# Side-chain requirements of a minibinder against a MarR-type protein

The target was an HTH (helix-turn-helix) MarR-type domain-containing protein from Chloroflexota. Its site was largely helical, with a hydrophobic patch adjoining charged side chains and a short loop. All structures and binding effects described here were computed, and none was measured.

Target sequence: MSSDSTSFSESSRRAFGQIIHLSMRNFWHFTREQGLSMAQIIALRQLYHQGEAGGCSVSHIGERLGVTNAAVSQSLDKLVHQGLVERKENPHDRRSKQISLTLEGEKMLKKSMRVQRSWIDELSTKLSVEEQAQIESAFRLLSKKINEME

Starting sequence of the 72-residue binder: GLERQKRGVEASIRVVQAKAKVARDARARVEARGNGPEVRKEVARIERVEFPLAFTLMLLLDRLHELEQALA

In silico complex, binder last:
Amino acid sequence: MSSDSTSFSESSRRAFGQIIHLSMRNFWHFTREQGLSMAQIIALRQLYHQGEAGGCSVSHIGERLGVTNAAVSQSLDKLVHQGLVERKENPHDRRSKQISLTLEGEKMLKKSMRVQRSWIDELSTKLSVEEQAQIESAFRLLSKKINEME
Amino acid sequence: GLERQKRGVEASIRVVQAKAKVARDARARVEARGNGPEVRKEVARIERVEFPLAFTLMLLLDRLHELEQALA
């Protein structure tokens, strides 16, 4: 076997595993601290993605989560009670309710995104400028090569 | 290109959703037995599988959004 090829594969898998672990660990602690389930966080993220469109439907969230509309409605009821989402009447169809983030819901979601990435900020304080440049160049090359695989 | 990447992400979402459903259904069956210590222990074991699947789904949905924006 080629030692260079095997070494790259092993180092890459280890680094990727470490990155995933750090991100997931931080996020796990965040969800438990806030008393939110992963389904609730995913619902909040879908609402954020729909931002300026004025929210989204229960069916859209259910499709993204891979769950029934009933399960989505239960999760949303809890989020409404927590003040993170609201149901609004669709001005063009009063029988259709749109689900959107409140201001508190947006703040919570932005905090969750910062927590997910917090290990990067900590790591950057431990790297020299030269080390940051090397890693940045490596990620740019990696992204370019991954895009070429499509 | 971007269209192929989107199709790949969508396929991955379907796989993860299916695996998450299996774990979720298993947990529900265990929870139907009651709320004793044995049940809570088994629920915890299943949740340790469920959480990474849900986390992966979240990342895939974020990526899908990015691809949808780039293709718009």
């Amino acid at each position: 076997m080629s030692s260079d090829s095997t070494s790259f594969s092993e180092s890459s898998r280890r680094a990727f595993g470490q990155i995933i672990h750090l991100s997931m660990r931080n996020f796990w602690h965040f969800t438990r601290e806030q008393g939110l389930s992963m389904a609730q966080i995913i619902a909040l993220r879908q609402l954020y993605h729909q931002g300026e469109a004025g929210g989204c439907s229960v069916s859209h969230i259910g499709e993204r989560l891979g769950v029934t509309n009933a399960a989505v409605s239960q999760s949303l009821d809890k989020l409404v009670h927590q003040g993170l989402v609201e149901r609004k009447e669709n001005p063009h169809d009063r029988r259709s309710k749109q689900i959107s983030l409140t201001l508190e819901g947006e703040k919570m979601l932005k905090k969750s995104m910062r927590v997910q990435r917090s290990w990067i900020d900590e790591l950057s304080t431990k790297l020299s400028v030269e080390e940051q440049a090397q890693i940045e160049s490596a990620f740019r090359l990696l992204s370019k090569k991954i895009n070429e695989m499509e | 290109g971007l269209e192929r990447q989107k199709r790949g992400v969508e396929a991955s979402i379907r796989v993860v959703q299916a695996k998450a459903k299996v774990a979720r259904d298993a947990r529900a069956r265990v929870e139907a037995r009651g709320n004793g210590p044995e049940v809570r222990k088994e629920v915890a074991r299943i949740e340790r599988v469920e959480f990474p699947l849900a986390f992966t789904l979240m990342l895939l949905l974020d990526r899908l959004h990015e691809l949808e924006q780039a293709l718009a």

The binder's second helix formed most of the starting interface. Its nonpolar side chains covered the target's Met24, Phe27, Trp28, Met38 and Ile42, while its acidic ones paired with the target's Arg45 and Arg64. The first helix reached the target's Glu63 to Gly66 stretch and Glu150. Each candidate carried one binder mutation and was compared with the baseline, the best design up to that point.

## 1. Position 24 to serine

R24S was predicted to bind far worse. In the first helix, the binder's Arg24 had donated a hydrogen bond to the backbone of the target's Gly66; with serine, no reliable pose emerged. The short side chain presumably could not reach the loop, and the starting design remained the baseline.

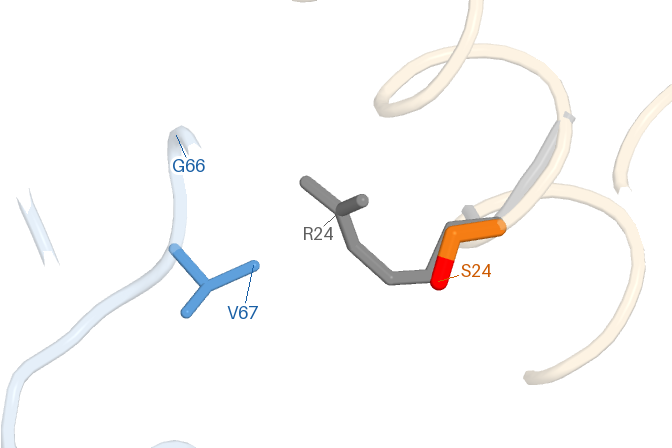
R24S laid onto the earlier design's pose near the target's Gly66 and Val67, with the old side chain gray, the new one orange and target residues blue. Dashes in these pictures mark polar contacts in a single prediction; some don't hold up in repeat predictions, and the text doesn't count them.

## 2. Position 38 to arginine

E38R left predicted binding essentially unchanged and was not adopted. Neither glutamate nor arginine at this position in the binder's second helix made a persistent contact with the target, which probably explains why a charge reversal was tolerated.

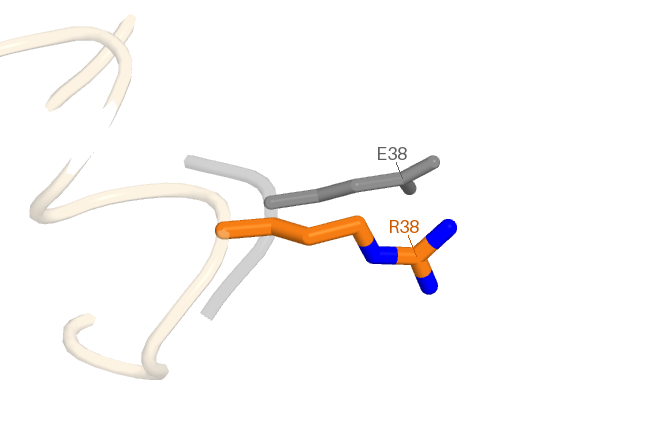
E38R, with no target residue near enough to be drawn.

## 3. Position 61 to isoleucine

The L61I candidate was predicted to bind much worse and was discarded. Isoleucine lay against the target's Arg64, as the second-helix leucine had. Elsewhere, the binder's Glu50 gained contact with the target's Met38, but Arg4, Leu57 and Met58 lost the target's Glu150, Leu65 and Ile42, respectively. Branching nearer the backbone may have altered how the helix sat.

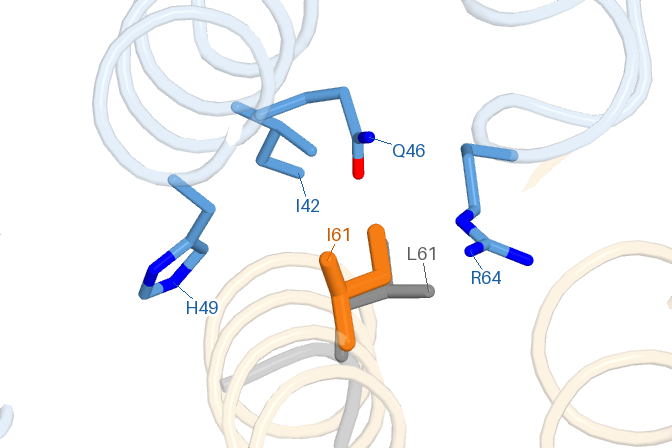
L61I among the target's Ile42, Gln46, His49 and Arg64.

## 4. Position 17 to isoleucine

With Q17I, predicted binding was far worse, and no pose could be assigned with confidence. The binder's Gln17, in the first helix, had hydrogen-bonded to the backbone of the target's Glu63 and Arg64 while resting against Leu65 and Gly66. Isoleucine has no side-chain group able to make those bonds, the likely cause of the decline. The baseline stood.

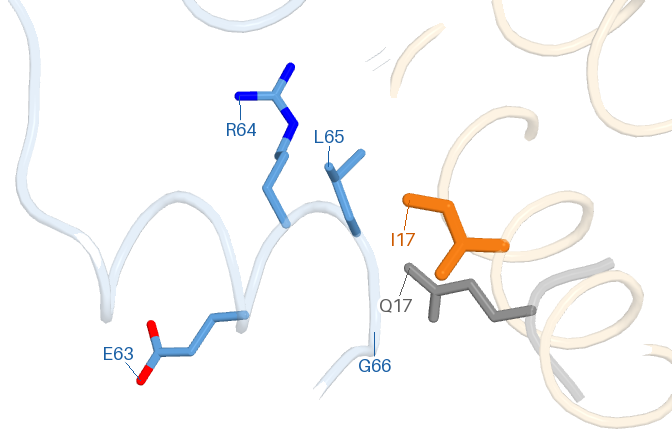
Q17I beside the target's Glu63, Arg64, Leu65 and Gly66.

## 5. Position 52 to methionine

P52M was predicted to bind better and became the baseline. Both proline and methionine at this binder position touched the target's Met24, so no new partner accounted for the gain. The longer, flexible side chain may have fitted more closely, or removing a proline may have steadied the second helix by restoring a backbone hydrogen-bond donor.

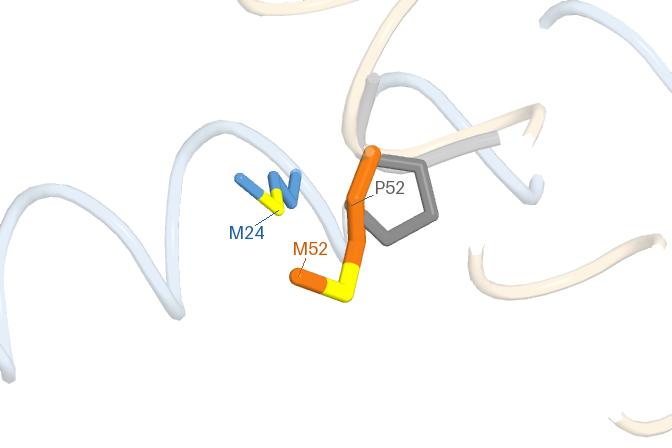
P52M next to the target's Met24.

## 6. Position 58 to serine

The model had M58S binding far worse, and it was rejected. From the middle of the binder's contact surface, Met58 had spanned the target's Phe27, Met38, Ile42 and Arg45. The serine candidate had no dependable pose, plausibly because a small polar side chain could not fill this mostly hydrophobic space.

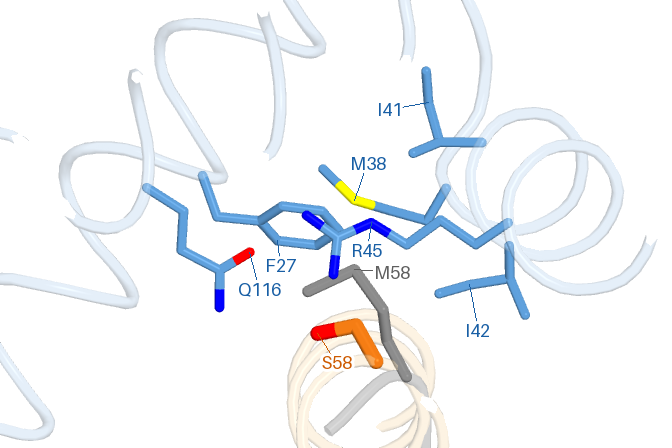
M58S among the target's Phe27, Met38, Ile41, Ile42, Arg45 and Gln116.

## 7. Position 62 to tyrosine

D62Y was also predicted to bind far worse and was not kept. The binder's Asp62, in the second helix, had formed a salt bridge with the target's Arg45 and a hydrogen bond with His49. The candidate took a different pose, with Tyr62 against the target's His21, Met24, Arg25 and Trp28. Losing the negative charge may have removed an anchor for the original orientation.

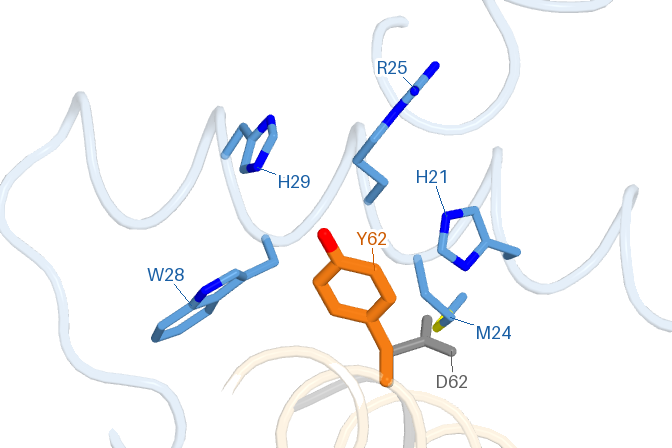
D62Y with the old binder laid onto the new pose, near the target's His21, Met24, Arg25, Trp28 and His29.

## 8. Position 61 to tyrosine

Predicted binding was much worse for L61Y, so leucine stayed. In this baseline, the binder's Leu61 touched the target's Gln46 and Arg64. Tyrosine retained both and added a hydrogen bond to the Arg64 backbone, but the binder's Gln17 no longer rested on the target's Leu65 and Gly66. The ring apparently disturbed neighbouring contacts, at a cost the new bond did not offset.

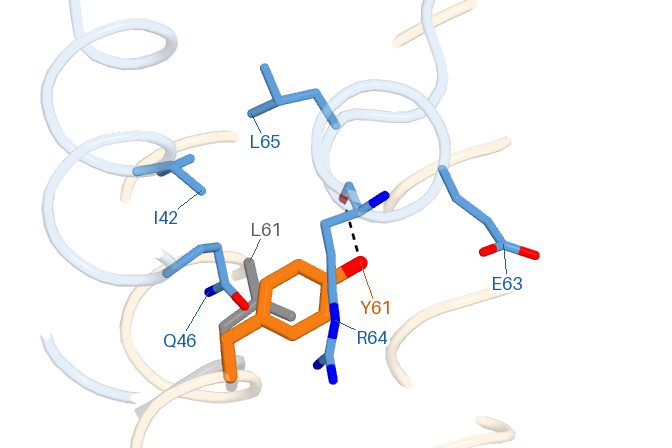
L61Y among the target's Ile42, Gln46, Glu63, Arg64 and Leu65.

## 9. Position 62 to isoleucine

D62I was predicted to bind far worse and was dropped. Isoleucine could reproduce neither aspartate's salt bridge to the target's Arg45 nor its hydrogen bond to His49, and no convincing pose was found. Together with the tyrosine result, this suggested that hydrophobic bulk could not substitute for the carboxylate.

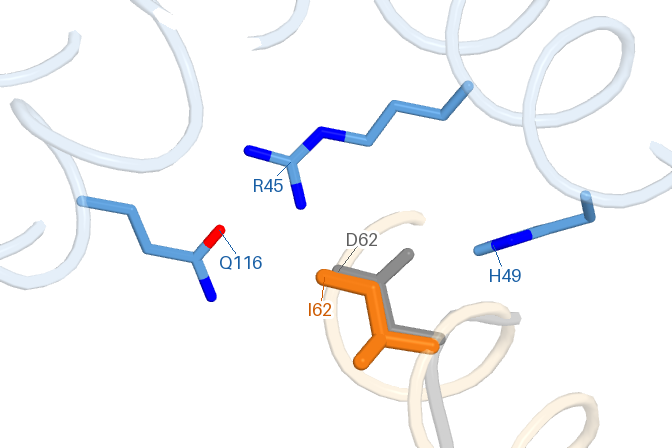
D62I laid onto the earlier design's pose, near the target's Arg45, His49 and Gln116.

## 10. Position 4 to lysine

R4K made no appreciable difference to predicted binding, and arginine was retained. Near the start of the binder's first helix, Arg4 only grazed the target's Glu150 in this baseline, and lysine made no lasting contact. So marginal an interaction probably had little to contribute.

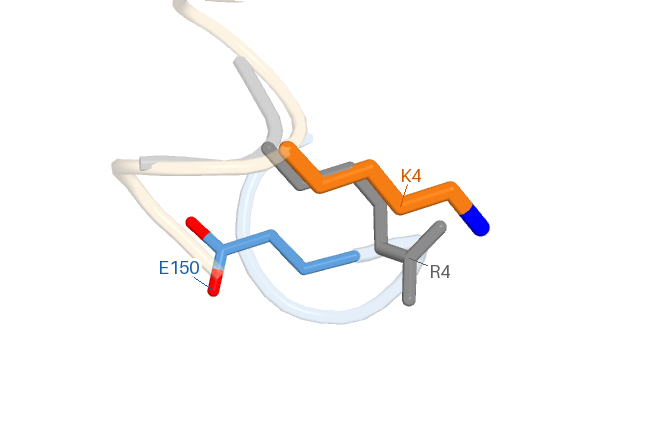
R4K near the target's Glu150.

## 11. Position 55 to tyrosine

The F55Y candidate was predicted to bind better and became the baseline, carrying P52M with it. The binder's Phe55, in the second helix, had lain against the target's Ser23, Met24, Phe27 and Met38. Tyrosine preserved all of these and added a hydrogen bond to Ser23. The benefit most likely came from the hydroxyl finding a polar partner at the edge of the hydrophobic patch without disrupting the ring's fit.

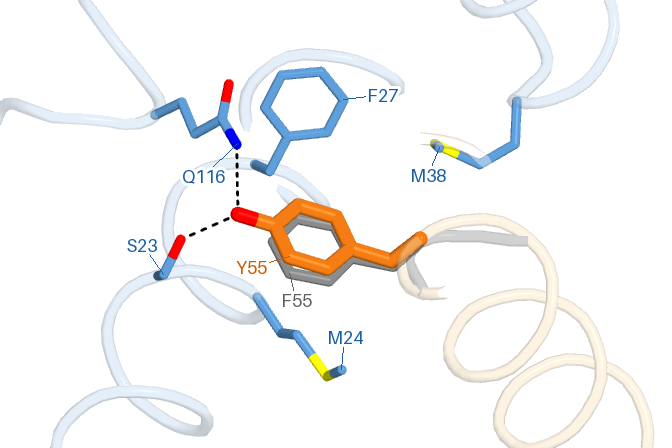
F55Y among the target's Ser23, Met24, Phe27, Met38 and Gln116.

## 12. Position 51 to methionine

F51M was predicted to bind much worse and was set aside. The binder's Phe51, one helical turn before Tyr55, had contacted the target's Met24, Phe27, Trp28 and Met38; methionine missed Phe27. The Tyr55 hydrogen bond to the target's Ser23 also disappeared, and the binder's Leu57 and Met58 lost the target's Ile42 and Met38, respectively. The aromatic ring thus seemed to help seat the rest of the helix.

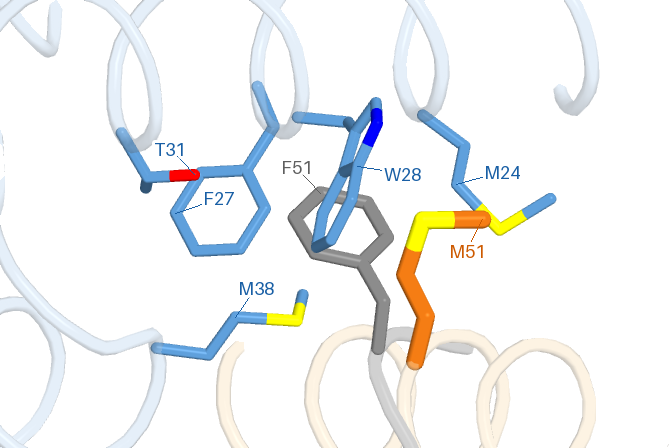
F51M among the target's Met24, Phe27, Trp28, Thr31 and Met38.

## 13. Position 64 to proline

For L64P, the prediction was worse binding, and the baseline was kept. The binder's Leu64 had only brushed the target's Arg64, and proline made no consistent contact. The binder's Glu68 lost its salt bridge to that arginine, while Glu10 gained one. Proline may have distorted the end of the second helix and displaced Glu68, with the substitute bridge compensating incompletely.

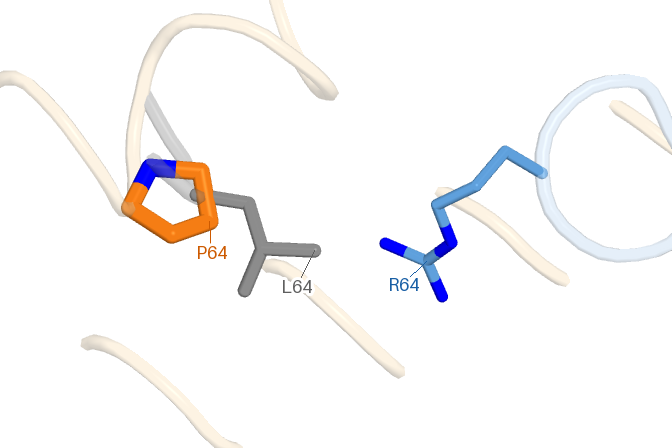
The binder's L64P mutation near the target's Arg64.

## 14. Position 17 to alanine

Q17A was predicted to bind far worse and was not carried forward. Alanine lacked glutamine's hydrogen bonds to the target backbone at Glu63 and Arg64, and made only slight contact with the target's Leu65. Further off, the binder's Tyr55 lost its bond to the target's Ser23, while Leu57 and Met58 parted from the target's Leu65 and Ile42, respectively. Since small and bulky nonpolar replacements both fared badly, the amide probably mattered more than size alone.

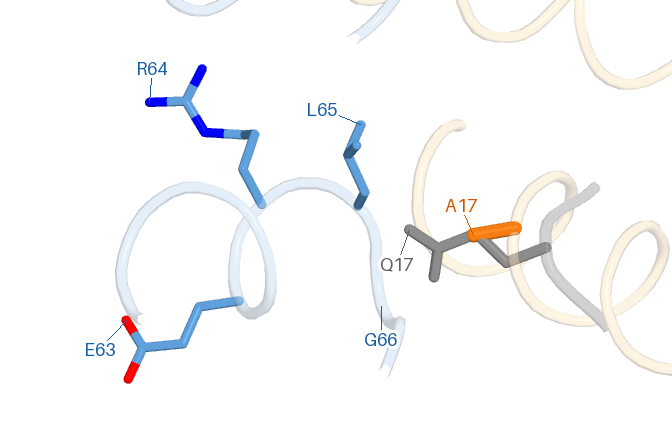
Q17A beside the target's Glu63, Arg64, Leu65 and Gly66.

## 15. Position 68 to tryptophan

Much worse binding was predicted for E68W, which was rejected. Late in the binder's second helix, Glu68 had formed a salt bridge with the target's Arg64, a residue tryptophan scarcely reached. The binder's Arg4 regained contact with the target's Glu150, and Arg24 again bonded to the Gly66 backbone. However, Tyr55 lost its bond to the target's Ser23, and Leu57 its contact with Ile42. The peripheral gains apparently could not repay these losses and the missing charge pair.

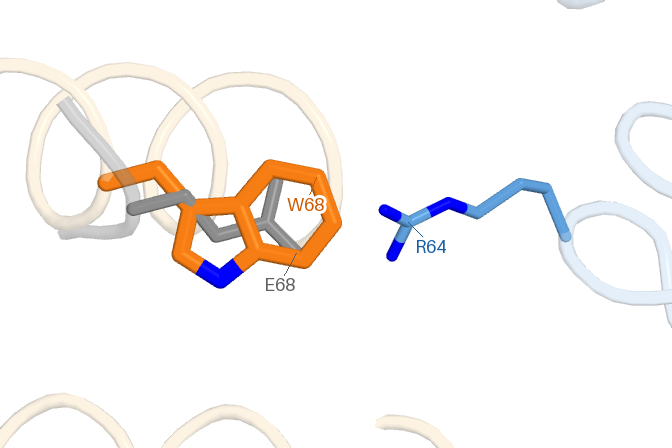
E68W near the target's Arg64.

## 16. Position 61 to phenylalanine

L61F was predicted to bind far worse, leaving the baseline unchanged. Phenylalanine kept leucine's contacts with the target's Gln46 and Arg64 and added Ile42. Yet the binder's Gln17 lost the target's Leu65 and Gly66, and Leu57 also lost Leu65. Isoleucine, tyrosine and phenylalanine had each cost a contact with that target leucine, suggesting that Leu61 had the shape that let its neighbours settle.

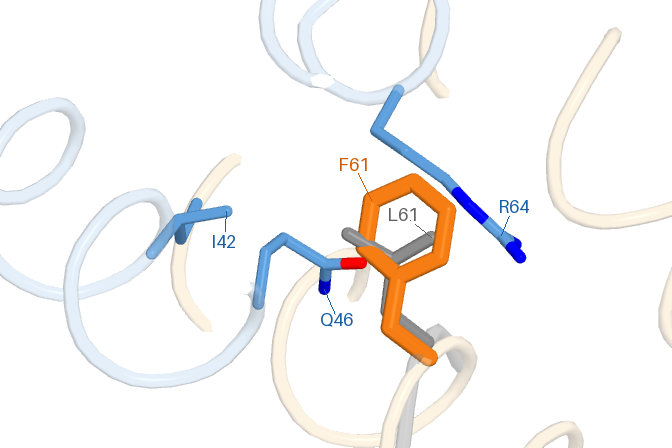
L61F among the target's Ile42, Gln46 and Arg64.

## 17. Position 51 to valine

The F51V candidate was predicted to bind worse and was not adopted. Valine retained the target's Met24 and Trp28 but lost Phe27 and Met38. As with methionine, the binder's Tyr55 lost its bond to the target's Ser23, and Leu57 and Met58 lost the target's Ile42 and Met38, respectively. This again pointed to a role for the ring, although the contacts did not explain why valine's penalty was milder.

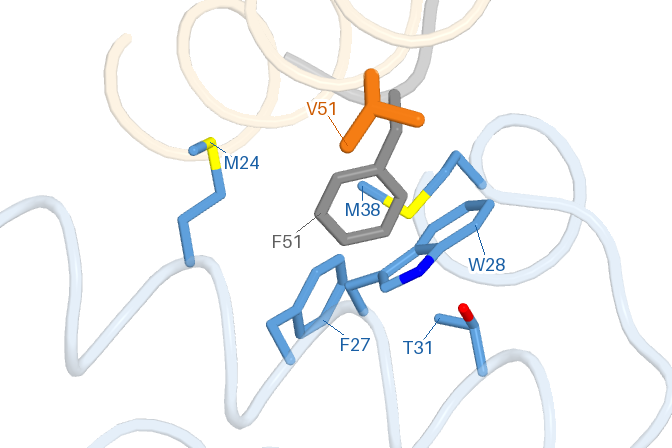
F51V among the target's Met24, Phe27, Trp28, Thr31 and Met38.

## 18. Position 27 to lysine

R27K was predicted to bind about as well as the baseline and did not replace it. Neither residue at this position in the binder's first helix engaged the target consistently, so exchanging one positive side chain for another probably left the interface undisturbed.

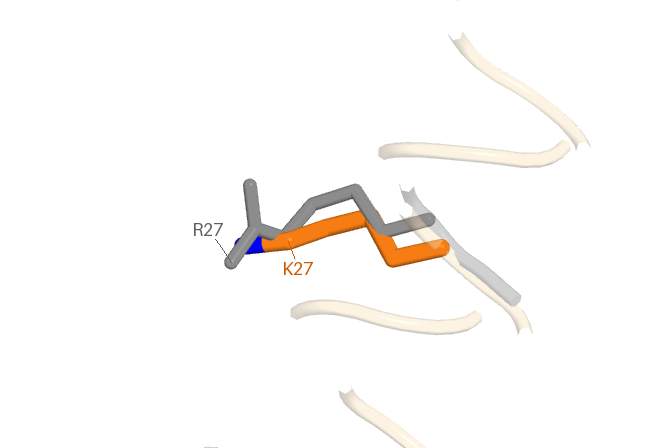
R27K, with no target residue near enough to be drawn.

## The resulting design

The best design overall was candidate 11, which combined P52M and F55Y. It was predicted to bind far better than the starting design, and its interface was modelled with confidence.

Its sequence: GLERQKRGVEASIRVVQAKAKVARDARARVEARGNGPEVRKEVARIERVEFMLAYTLMLLLDRLHELEQALA

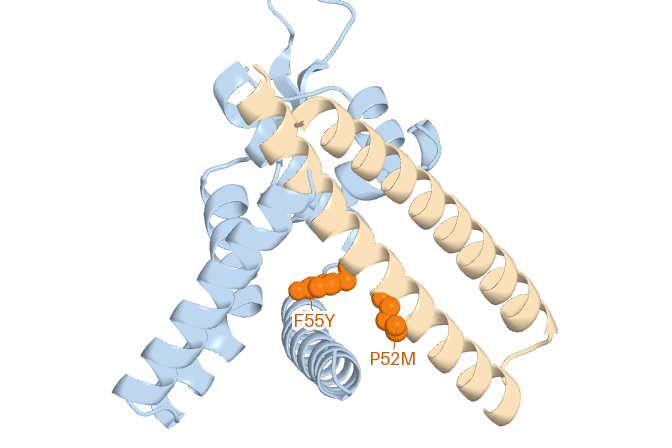
The whole final complex, with the target pale blue, the binder pale orange and the side chains that differ from the start as orange spheres.

## What the target wants from a binder

The predictions favored a helix that filled the target's hydrophobic patch with closely fitting side chains. This meant an aromatic Phe51 against the target's Met24, Phe27, Trp28 and Met38, methionine over proline at binder position 52, and a Tyr55 able to bond to the target's Ser23. A long nonpolar Met58 covered the centre, and Leu61 was preferred to every alternative tried. The binder's Ala54, Leu57 and His65 also made contacts but were not varied.

Around that core, the predictions favored specific polar partners: the binder's Asp62 for the target's Arg45 and His49, Glu68 for the target's Arg64, and Gln17 for the target backbone at Glu63 and Arg64. Arginine was preferred to serine at binder position 24, although its bond to the target's Gly66 was not seen in the final model. Binder positions 4, 27 and 38 tolerated the mutations tested without gain.

The predictions argued against nonpolar or aromatic replacements for the polar anchors, removing the ring at binder position 51, shrinking 58, placing an aromatic ring or isoleucine at 61, and introducing proline at 64. An added contact was favorable with tyrosine at 55, where existing contacts survived, but not at 61, where neighbouring ones were lost.